Scientist: A lone tryptophan sits in a helix near the start of our target, the transcription regulator TrmB N-terminal domain-containing protein from Bacteria candidate phyla. The binder is an antibody Fv, numbered sequentially along each chain.

The target sequence is: MDLSTSVDFWSELDADVLRCLVERHGEMTPAEIGRDLGISEGAVCSILGMLVEAGRVRICSVEGIV

The starting antibody is: VH: EVQLQQSGPELEKPGASVKISCKASGYTFTDYFMNWVKQSNGKSLEWIGNIDPEDGRTSYNQKFKGRATLTVDKSSSTAYMQLKSLTSEDSAVYYCARRDPLYGEFDYWGQGTTLTVSS VL: DIQMTQSPASLSASVGETVTITCRASKNVGLFLAWYQQKQGKSPQLLVYNTYSLFEGVPSRFSGSGSGTQFSLKINSLQPEDFGSYYCQHSFYYKVTFGGGTKLEIK

Co-folded model of the target and the binder:
């Protein structure tokens, strides 16, 4: 999925996700972010990938589920 | 089995208010946002708003803000939509629908509640 | 807000034919698009989510495709139970909008 082609809409969501993380004093899951902002968890994951690439977000932990 | 059971048909006059219920069963009520959708003339679908059943937080389509009020009763796993200041344009079928948080689709819908507003 | 433009508005076809319904979003919605079927007098029912994924119990003759702003629902080898109305919906943001619908009628 290419988020870069929706600059107006997706760029506003990027800022919202980052603000959500900055204003909280703990780690957040994609589910928690999505619930706070009213966006799907799949969209949050896409935005987080972009923010990680940009150096604005760090992934603290991941878990494999079998 | 996931089920959303809505209250029965309503007949109202202009200016009145109506409250429609949606009772959920077969899943953890607080894990999924509940949405309300208006269907006019058996055709167009229009989002009214949603509610997070965990804390009662709501969002509304601007068209309905100020007239629609969404609430939940967690103890009975029931969502409610109240619509006030009714006009004939509010005559429609109203649905509740559960939103899956991963991709955002409405995976289960209530059977619909027909509202007729006439003088 | 994101506008969904669905075409055609109505479609006549015979049992056994293959039909395609299209949906265009006014902004890039990625793969966050769902399709619903509504039979007359019934509530909408989910067919496809995330563009490609069939909901539980949906026959494999249904398939979704697309990405970004252009999406299609294809129904292979139409059956009598497939006639009704179909709607697309973008699903990644809480302010959802639906396409105008496609009424699929028996020819």

Colleague: That tryptophan is Trp10, and the site runs from its helix to the target's Gly38–Ser40 loop and the helices on either side of that loop. All structures and binding effects here are model predictions, so experiments might show something different. Each trial changes the best design so far, which we call the reference.

Scientist: The first trial is light-chain F92L, in CDR-L3. What does Phe92 touch, and what happens?

Colleague: The starting antibody has no reliable placement on the target, so its contacts are unknown. Predicted affinity increases, and this becomes the reference. Leu92 packs against the target's Phe9 and Trp10, while its backbone hydrogen-bonds to both the backbone and side chain of Ser40. A smaller, branched hydrophobic group probably fits beside those rings and lets the loop approach.

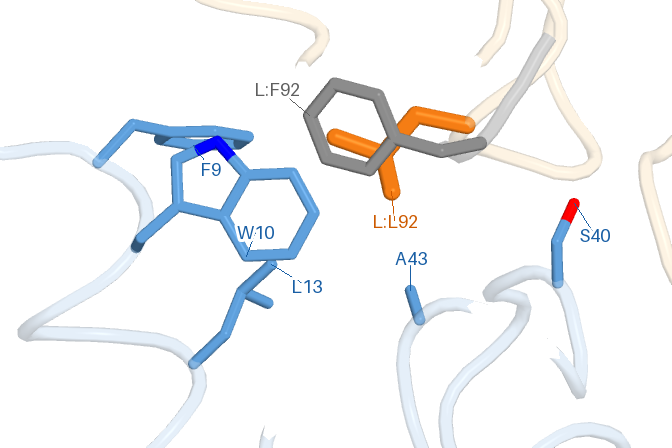
Light-chain F92L near the target's Phe9, Trp10 and Ser40, with the old side chain gray, the new one orange and target residues blue. Only one of the repeated predictions is pictured each time, with dashes for its possible hydrogen bonds; the text counts only contacts that most of the models share.

Scientist: What about light-chain L92S, at that same position against the two rings and Ser40?

Colleague: Predicted affinity decreases sharply, and the complex loses its well-defined arrangement. Serine has the same backbone groups but offers little nonpolar surface, which suggests that the hydrogen bonds need hydrophobic packing to support them.

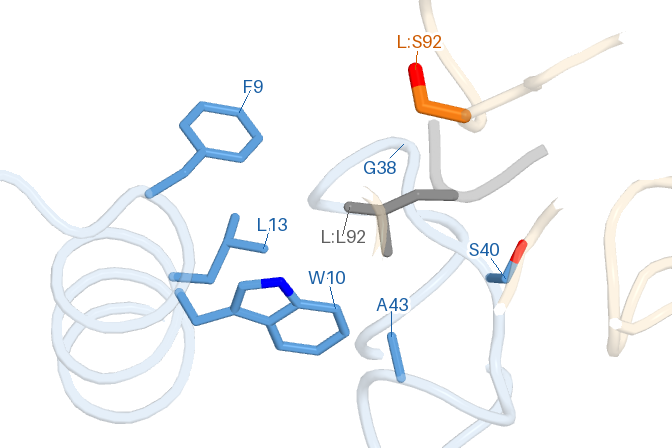
Light-chain L92S overlaid on the reference pose, near the target's Phe9, Trp10 and Leu13.

Scientist: Next door, light-chain Ser91 hydrogen-bonds through its backbone to the target's Ser40. How does S91L fare?

Colleague: There is a large decrease in predicted affinity, with no dependable docking. The contacts don't explain it, since that bond doesn't use the side chain. Leucine may crowd the antibody's own loops.

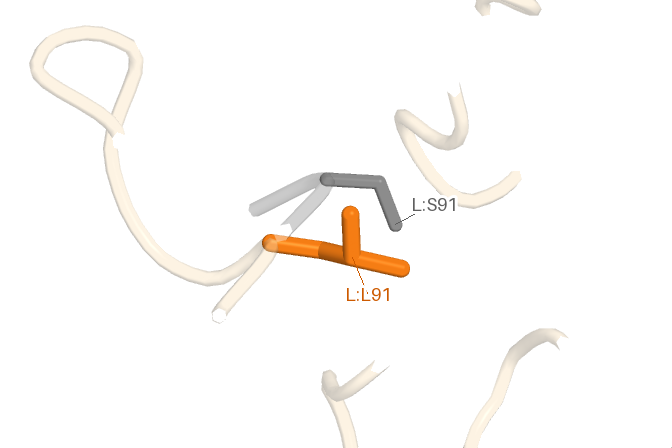
Light-chain S91L, with no target residue close enough to be drawn.

Scientist: In CDR-H3, heavy-chain Gly104 only grazes the target's Ser40. What does G104A do?

Colleague: Predicted affinity decreases steeply, and the binding position becomes uncertain. Glycine permits backbone angles that other residues find costly, so the loop may need that freedom, or there may be no room for a methyl group.

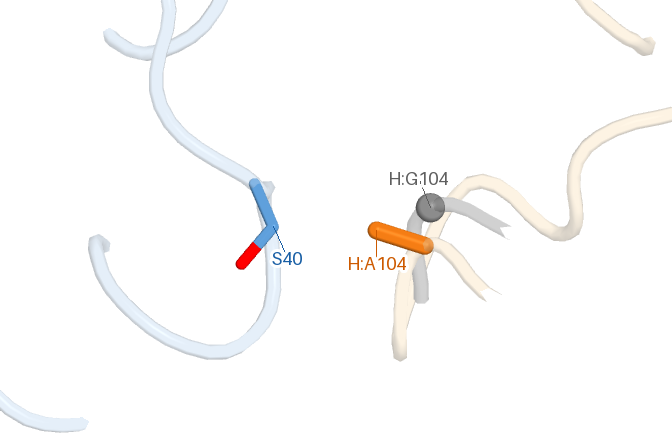
Heavy-chain G104A beside the target's Ser40.

Scientist: Heavy-chain Tyr103 lightly brushes the target's Ser40 and Gly42. Suppose we make Y103R?

Colleague: That brings a large decrease in predicted affinity and no convincing complex. Such light contact hardly accounts for it. The ring may help shape the antibody's binding surface in a way that flexible, charged arginine cannot.

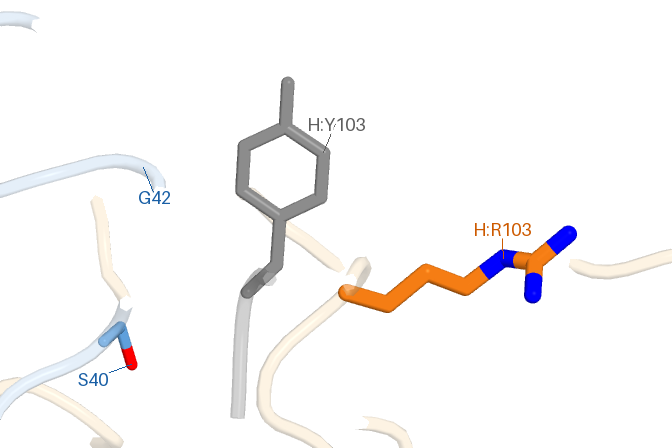
Heavy-chain Y103R overlaid on the reference pose, near the target's Ser40 and Gly42.

Scientist: Light-chain Phe32, in CDR-L1, lies against the target's Trp10, Ser40, Gly42 and Ala43. What comes of F32W?

Colleague: Predicted affinity is essentially unchanged, so the reference keeps Phe32. Trp32 still packs on the target's Trp10, Gly42 and Ala43, and now hydrogen-bonds to Ser40. Light-chain Ile2 gains packing on the target's Phe9 and light-chain Leu92 on its Leu13, while heavy-chain Arg57 bonds to the backbone of its Asp36. However, heavy-chain Arg99 and light-chain Ser91 lose their bonds to Ser40, and light-chain Tyr94 leaves the target's Ile39. The gains and losses seem to cancel.

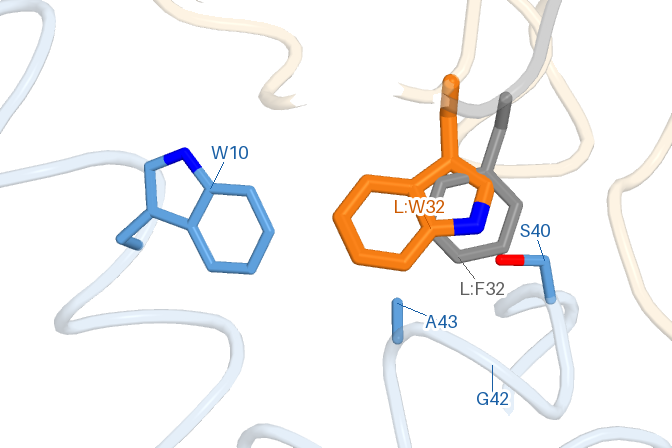
Light-chain F32W among the target's Trp10, Ser40, Gly42 and Ala43.

Scientist: Heavy-chain Pro101, in CDR-H3, shares a backbone hydrogen bond with the target's Glu41. And with P101L?

Colleague: Predicted affinity decreases greatly, leaving no trustworthy placement. Proline restricts the backbone and may hold its carbonyl ready for that bond, whereas leucine adds both freedom and bulk.

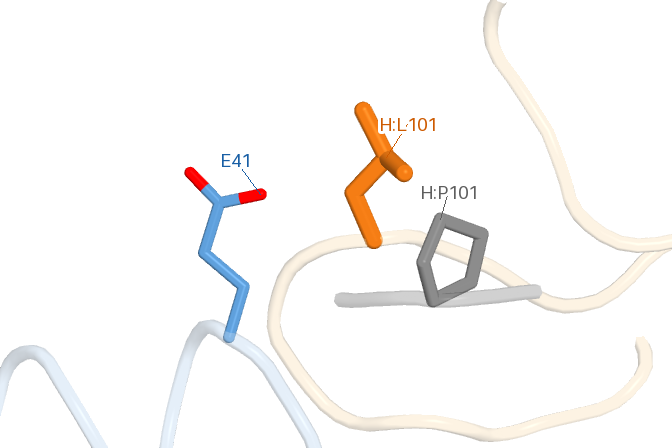
Heavy-chain P101L beside the target's Glu41.

Scientist: Back to light-chain Leu92, against the target's Phe9, Trp10 and Ser40. What happens with L92Y?

Colleague: A sharp decrease in predicted affinity follows, and the docking is unresolved. Both tyrosine and the original phenylalanine trail leucine, so a rigid ring is probably too large or the wrong shape for this space.

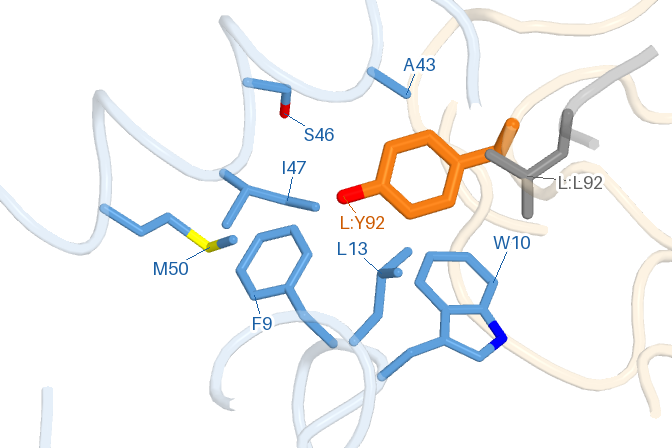
Light-chain L92Y with the target's Phe9, Trp10, Leu13 and Ala43.

Scientist: Light-chain Tyr94, also in CDR-L3, packs on the target's Gly38 and Ile39 and bonds backbone to backbone with Gly38. How about Y94G?

Colleague: Predicted affinity decreases by a wide margin, and no clear binding arrangement remains. Glycine removes the ring that covers the target's loop, and may also loosen the backbone that makes the bond.

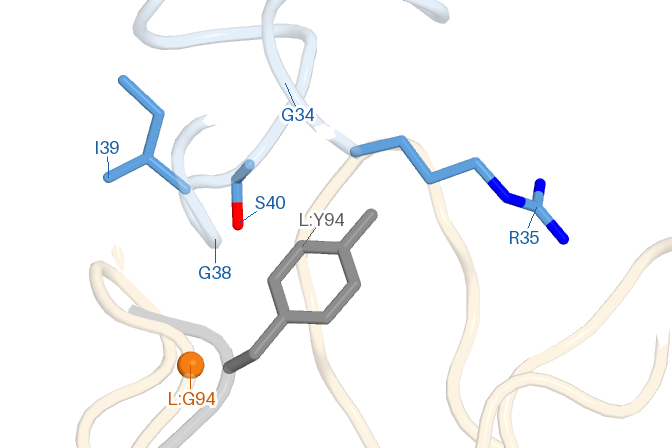
Light-chain Y94G overlaid on the reference pose, near the target's Gly38 and Ile39.

Scientist: And light-chain L92R, replacing the leucine that meets the target's Phe9, Trp10 and Ser40?

Colleague: Predicted affinity decreases drastically, with the antibody's position left in doubt. Arginine can stack on aromatic rings, but its length and charge seem ill suited here. Taken together, the variants point to a medium-sized nonpolar side chain.

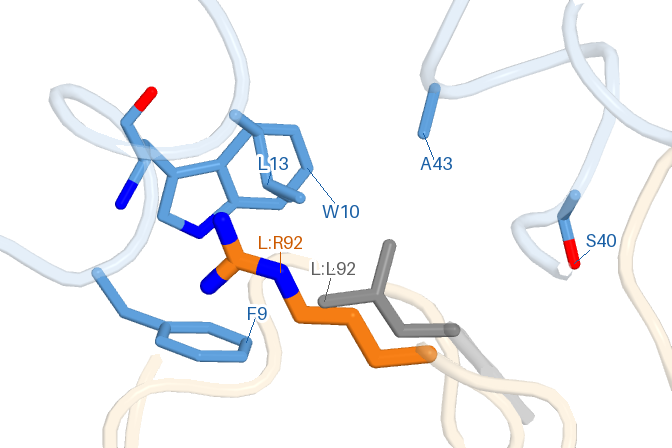
Light-chain L92R overlaid on the reference pose, near the target's Phe9, Trp10 and Leu13.

Scientist: Light-chain Tyr94 still rests on the target's Gly38 and Ile39. What does Y94E give?

Colleague: It gives a large decrease in predicted affinity and no settled complex. The target's Arg35 is nearby, but any charge attraction apparently cannot replace a broad ring against the loop.

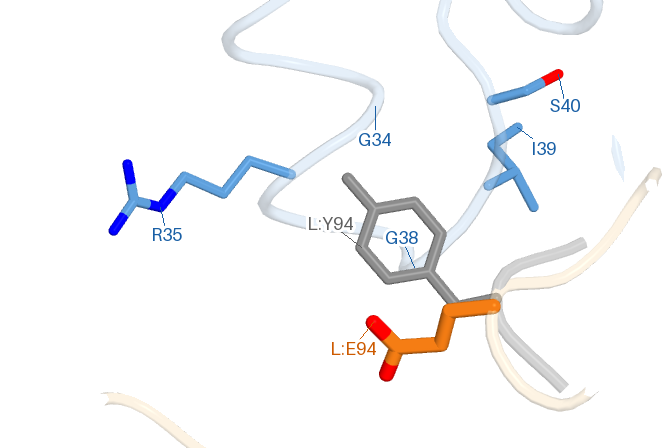
Light-chain Y94E near the target's Arg35, Gly38 and Ile39.

Scientist: Light-chain Gly30, in CDR-L1, makes only glancing contact with the target's Trp10. What about G30I?

Colleague: Predicted affinity decreases severely, and the antibody has no reliable placement. A branched side chain may collide with the tryptophan or distort a turn that depends on glycine.

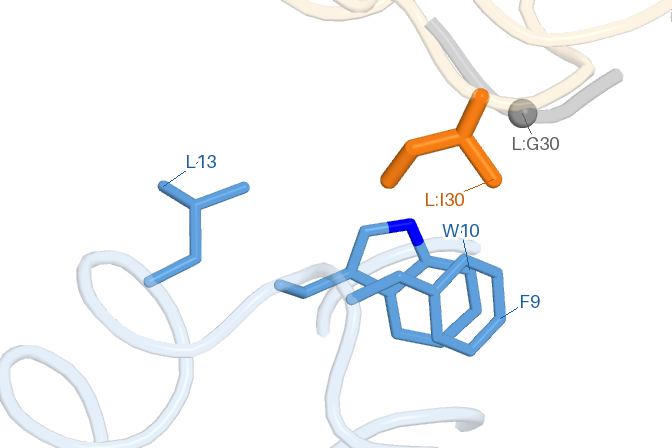
Light-chain G30I near the target's Phe9, Trp10 and Leu13.

Scientist: Return to heavy-chain Tyr103, with its faint contact with the target's Ser40 and Gly42. How does Y103L do?

Colleague: The decrease in predicted affinity is large, and the docking is uncertain. Neither a charged nor an aliphatic replacement stands in for tyrosine, which fits a structural role for its ring or hydroxyl, though the contacts can't confirm that.

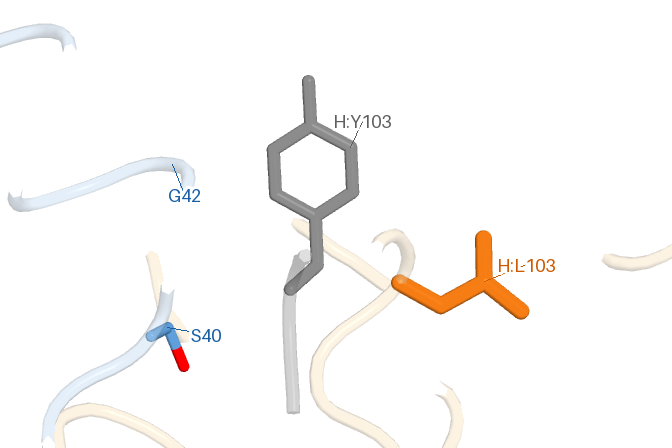
Heavy-chain Y103L overlaid on the reference pose, near the target's Ser40 and Gly42.

Scientist: Light-chain Tyr93, in CDR-L3, packs against the target's Leu13 and Ile39. What is the effect of Y93M?

Colleague: Predicted affinity increases, so Met93 joins Leu92 in the reference. It touches the same two target residues, and light-chain Lys27 now packs on the target's Phe9. Flexible, nonpolar methionine may mold to the two aliphatic side chains better than a flat ring does.

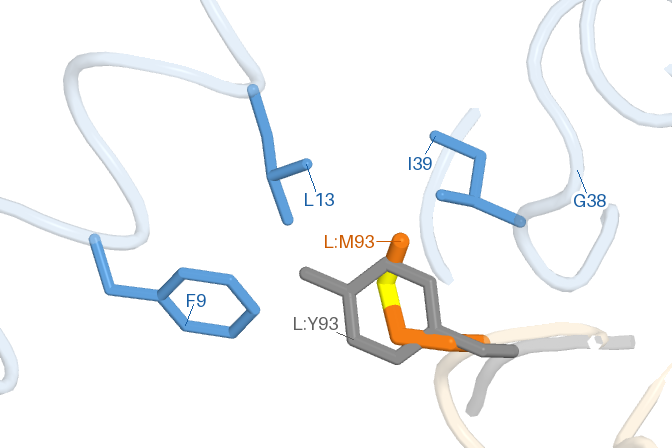
Light-chain Y93M near the target's Phe9, Leu13 and Ile39.

Scientist: On that reference, take light-chain Y94R, where the tyrosine bonds to the target's Gly38 and packs on it and Ile39.

Colleague: Predicted affinity decreases greatly, so Tyr94 stays. Arg94 keeps the bond and packing with Gly38 but loses Ile39, and light-chain Met93 loses the target's Leu13. Heavy-chain Glu54 gains a salt bridge to the target's Arg35, and light-chain Phe32 gains packing on its Trp10, but these apparently don't compensate. As with glycine and glutamate, the likely shortfall is nonpolar cover for Ile39.

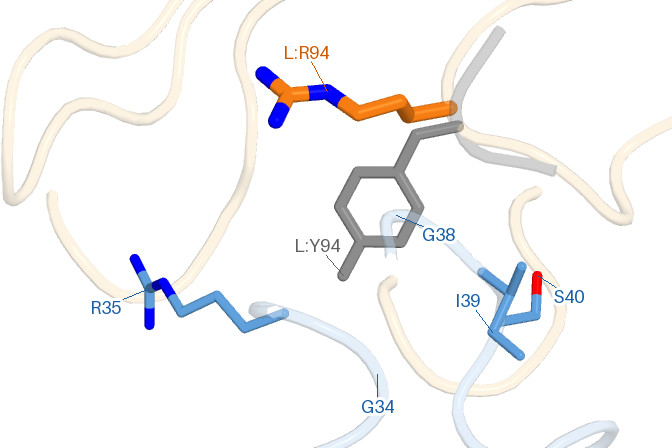
Light-chain Y94R near the target's Arg35, Gly38 and Ile39.

Scientist: Heavy-chain Leu102, in CDR-H3, packs on the target's Glu41 and makes backbone hydrogen bonds with Glu41 and Gly42. What does L102F do?

Colleague: This brings an increase in predicted affinity, and the change is kept. Phe102 preserves those contacts and extends its packing to the target's Gly42 and Cys45. Gly42 has no side chain, so it probably leaves an open patch of helix that a flat ring can cover.

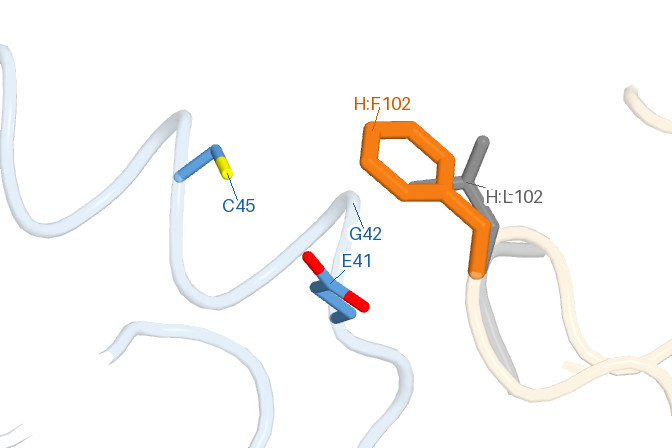
Heavy-chain L102F beside the target's Glu41, Gly42 and Cys45.

Scientist: Which design is best overall?

Colleague: The one with light-chain F92L and Y93M and heavy-chain L102F. Its predicted affinity is far above the start's, although confidence in the modelled interface is only moderate.

Its sequence is: VH: EVQLQQSGPELEKPGASVKISCKASGYTFTDYFMNWVKQSNGKSLEWIGNIDPEDGRTSYNQKFKGRATLTVDKSSSTAYMQLKSLTSEDSAVYYCARRDPFYGEFDYWGQGTTLTVSS VL: DIQMTQSPASLSASVGETVTITCRASKNVGLFLAWYQQKQGKSPQLLVYNTYSLFEGVPSRFSGSGSGTQFSLKINSLQPEDFGSYYCQHSLMYKVTFGGGTKLEIK

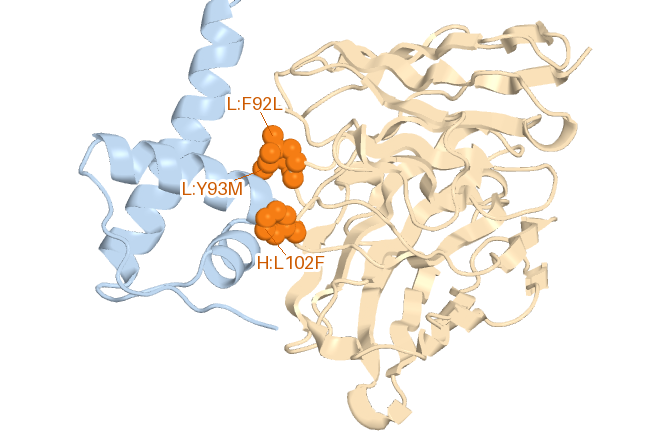
The whole final complex, with the target pale blue, the antibody pale orange and the side chains that differ from the start as orange spheres.

Scientist: So what does this target want from a binder?

Colleague: The predictions favor nonpolar side chains of well-matched shape around a set of backbone hydrogen bonds. In the light chain, that means leucine at 92 against the target's Phe9 and Trp10, methionine at 93 against its Leu13 and Ile39, and tyrosine at 94 over its Gly38 and Ile39. Light-chain position 32 accepts phenylalanine or tryptophan. In the heavy chain, phenylalanine at 102 covers the target's Glu41, Gly42 and Cys45, with proline beside it at 101.

The target's Ser40 takes hydrogen bonds from light-chain Ser91 and Leu92 and heavy-chain Arg99. Its Arg35 forms salt bridges with heavy-chain Asp52 and Glu54, though no trial changes those residues.

The predictions argue against rings at light-chain 92, against tiny or charged residues at light-chain 92 or 94, and against added bulk at light-chain Gly30 and Ser91 or heavy-chain Gly104. They also favor keeping heavy-chain Tyr103, since a residue that hardly meets the target can still be costly to replace.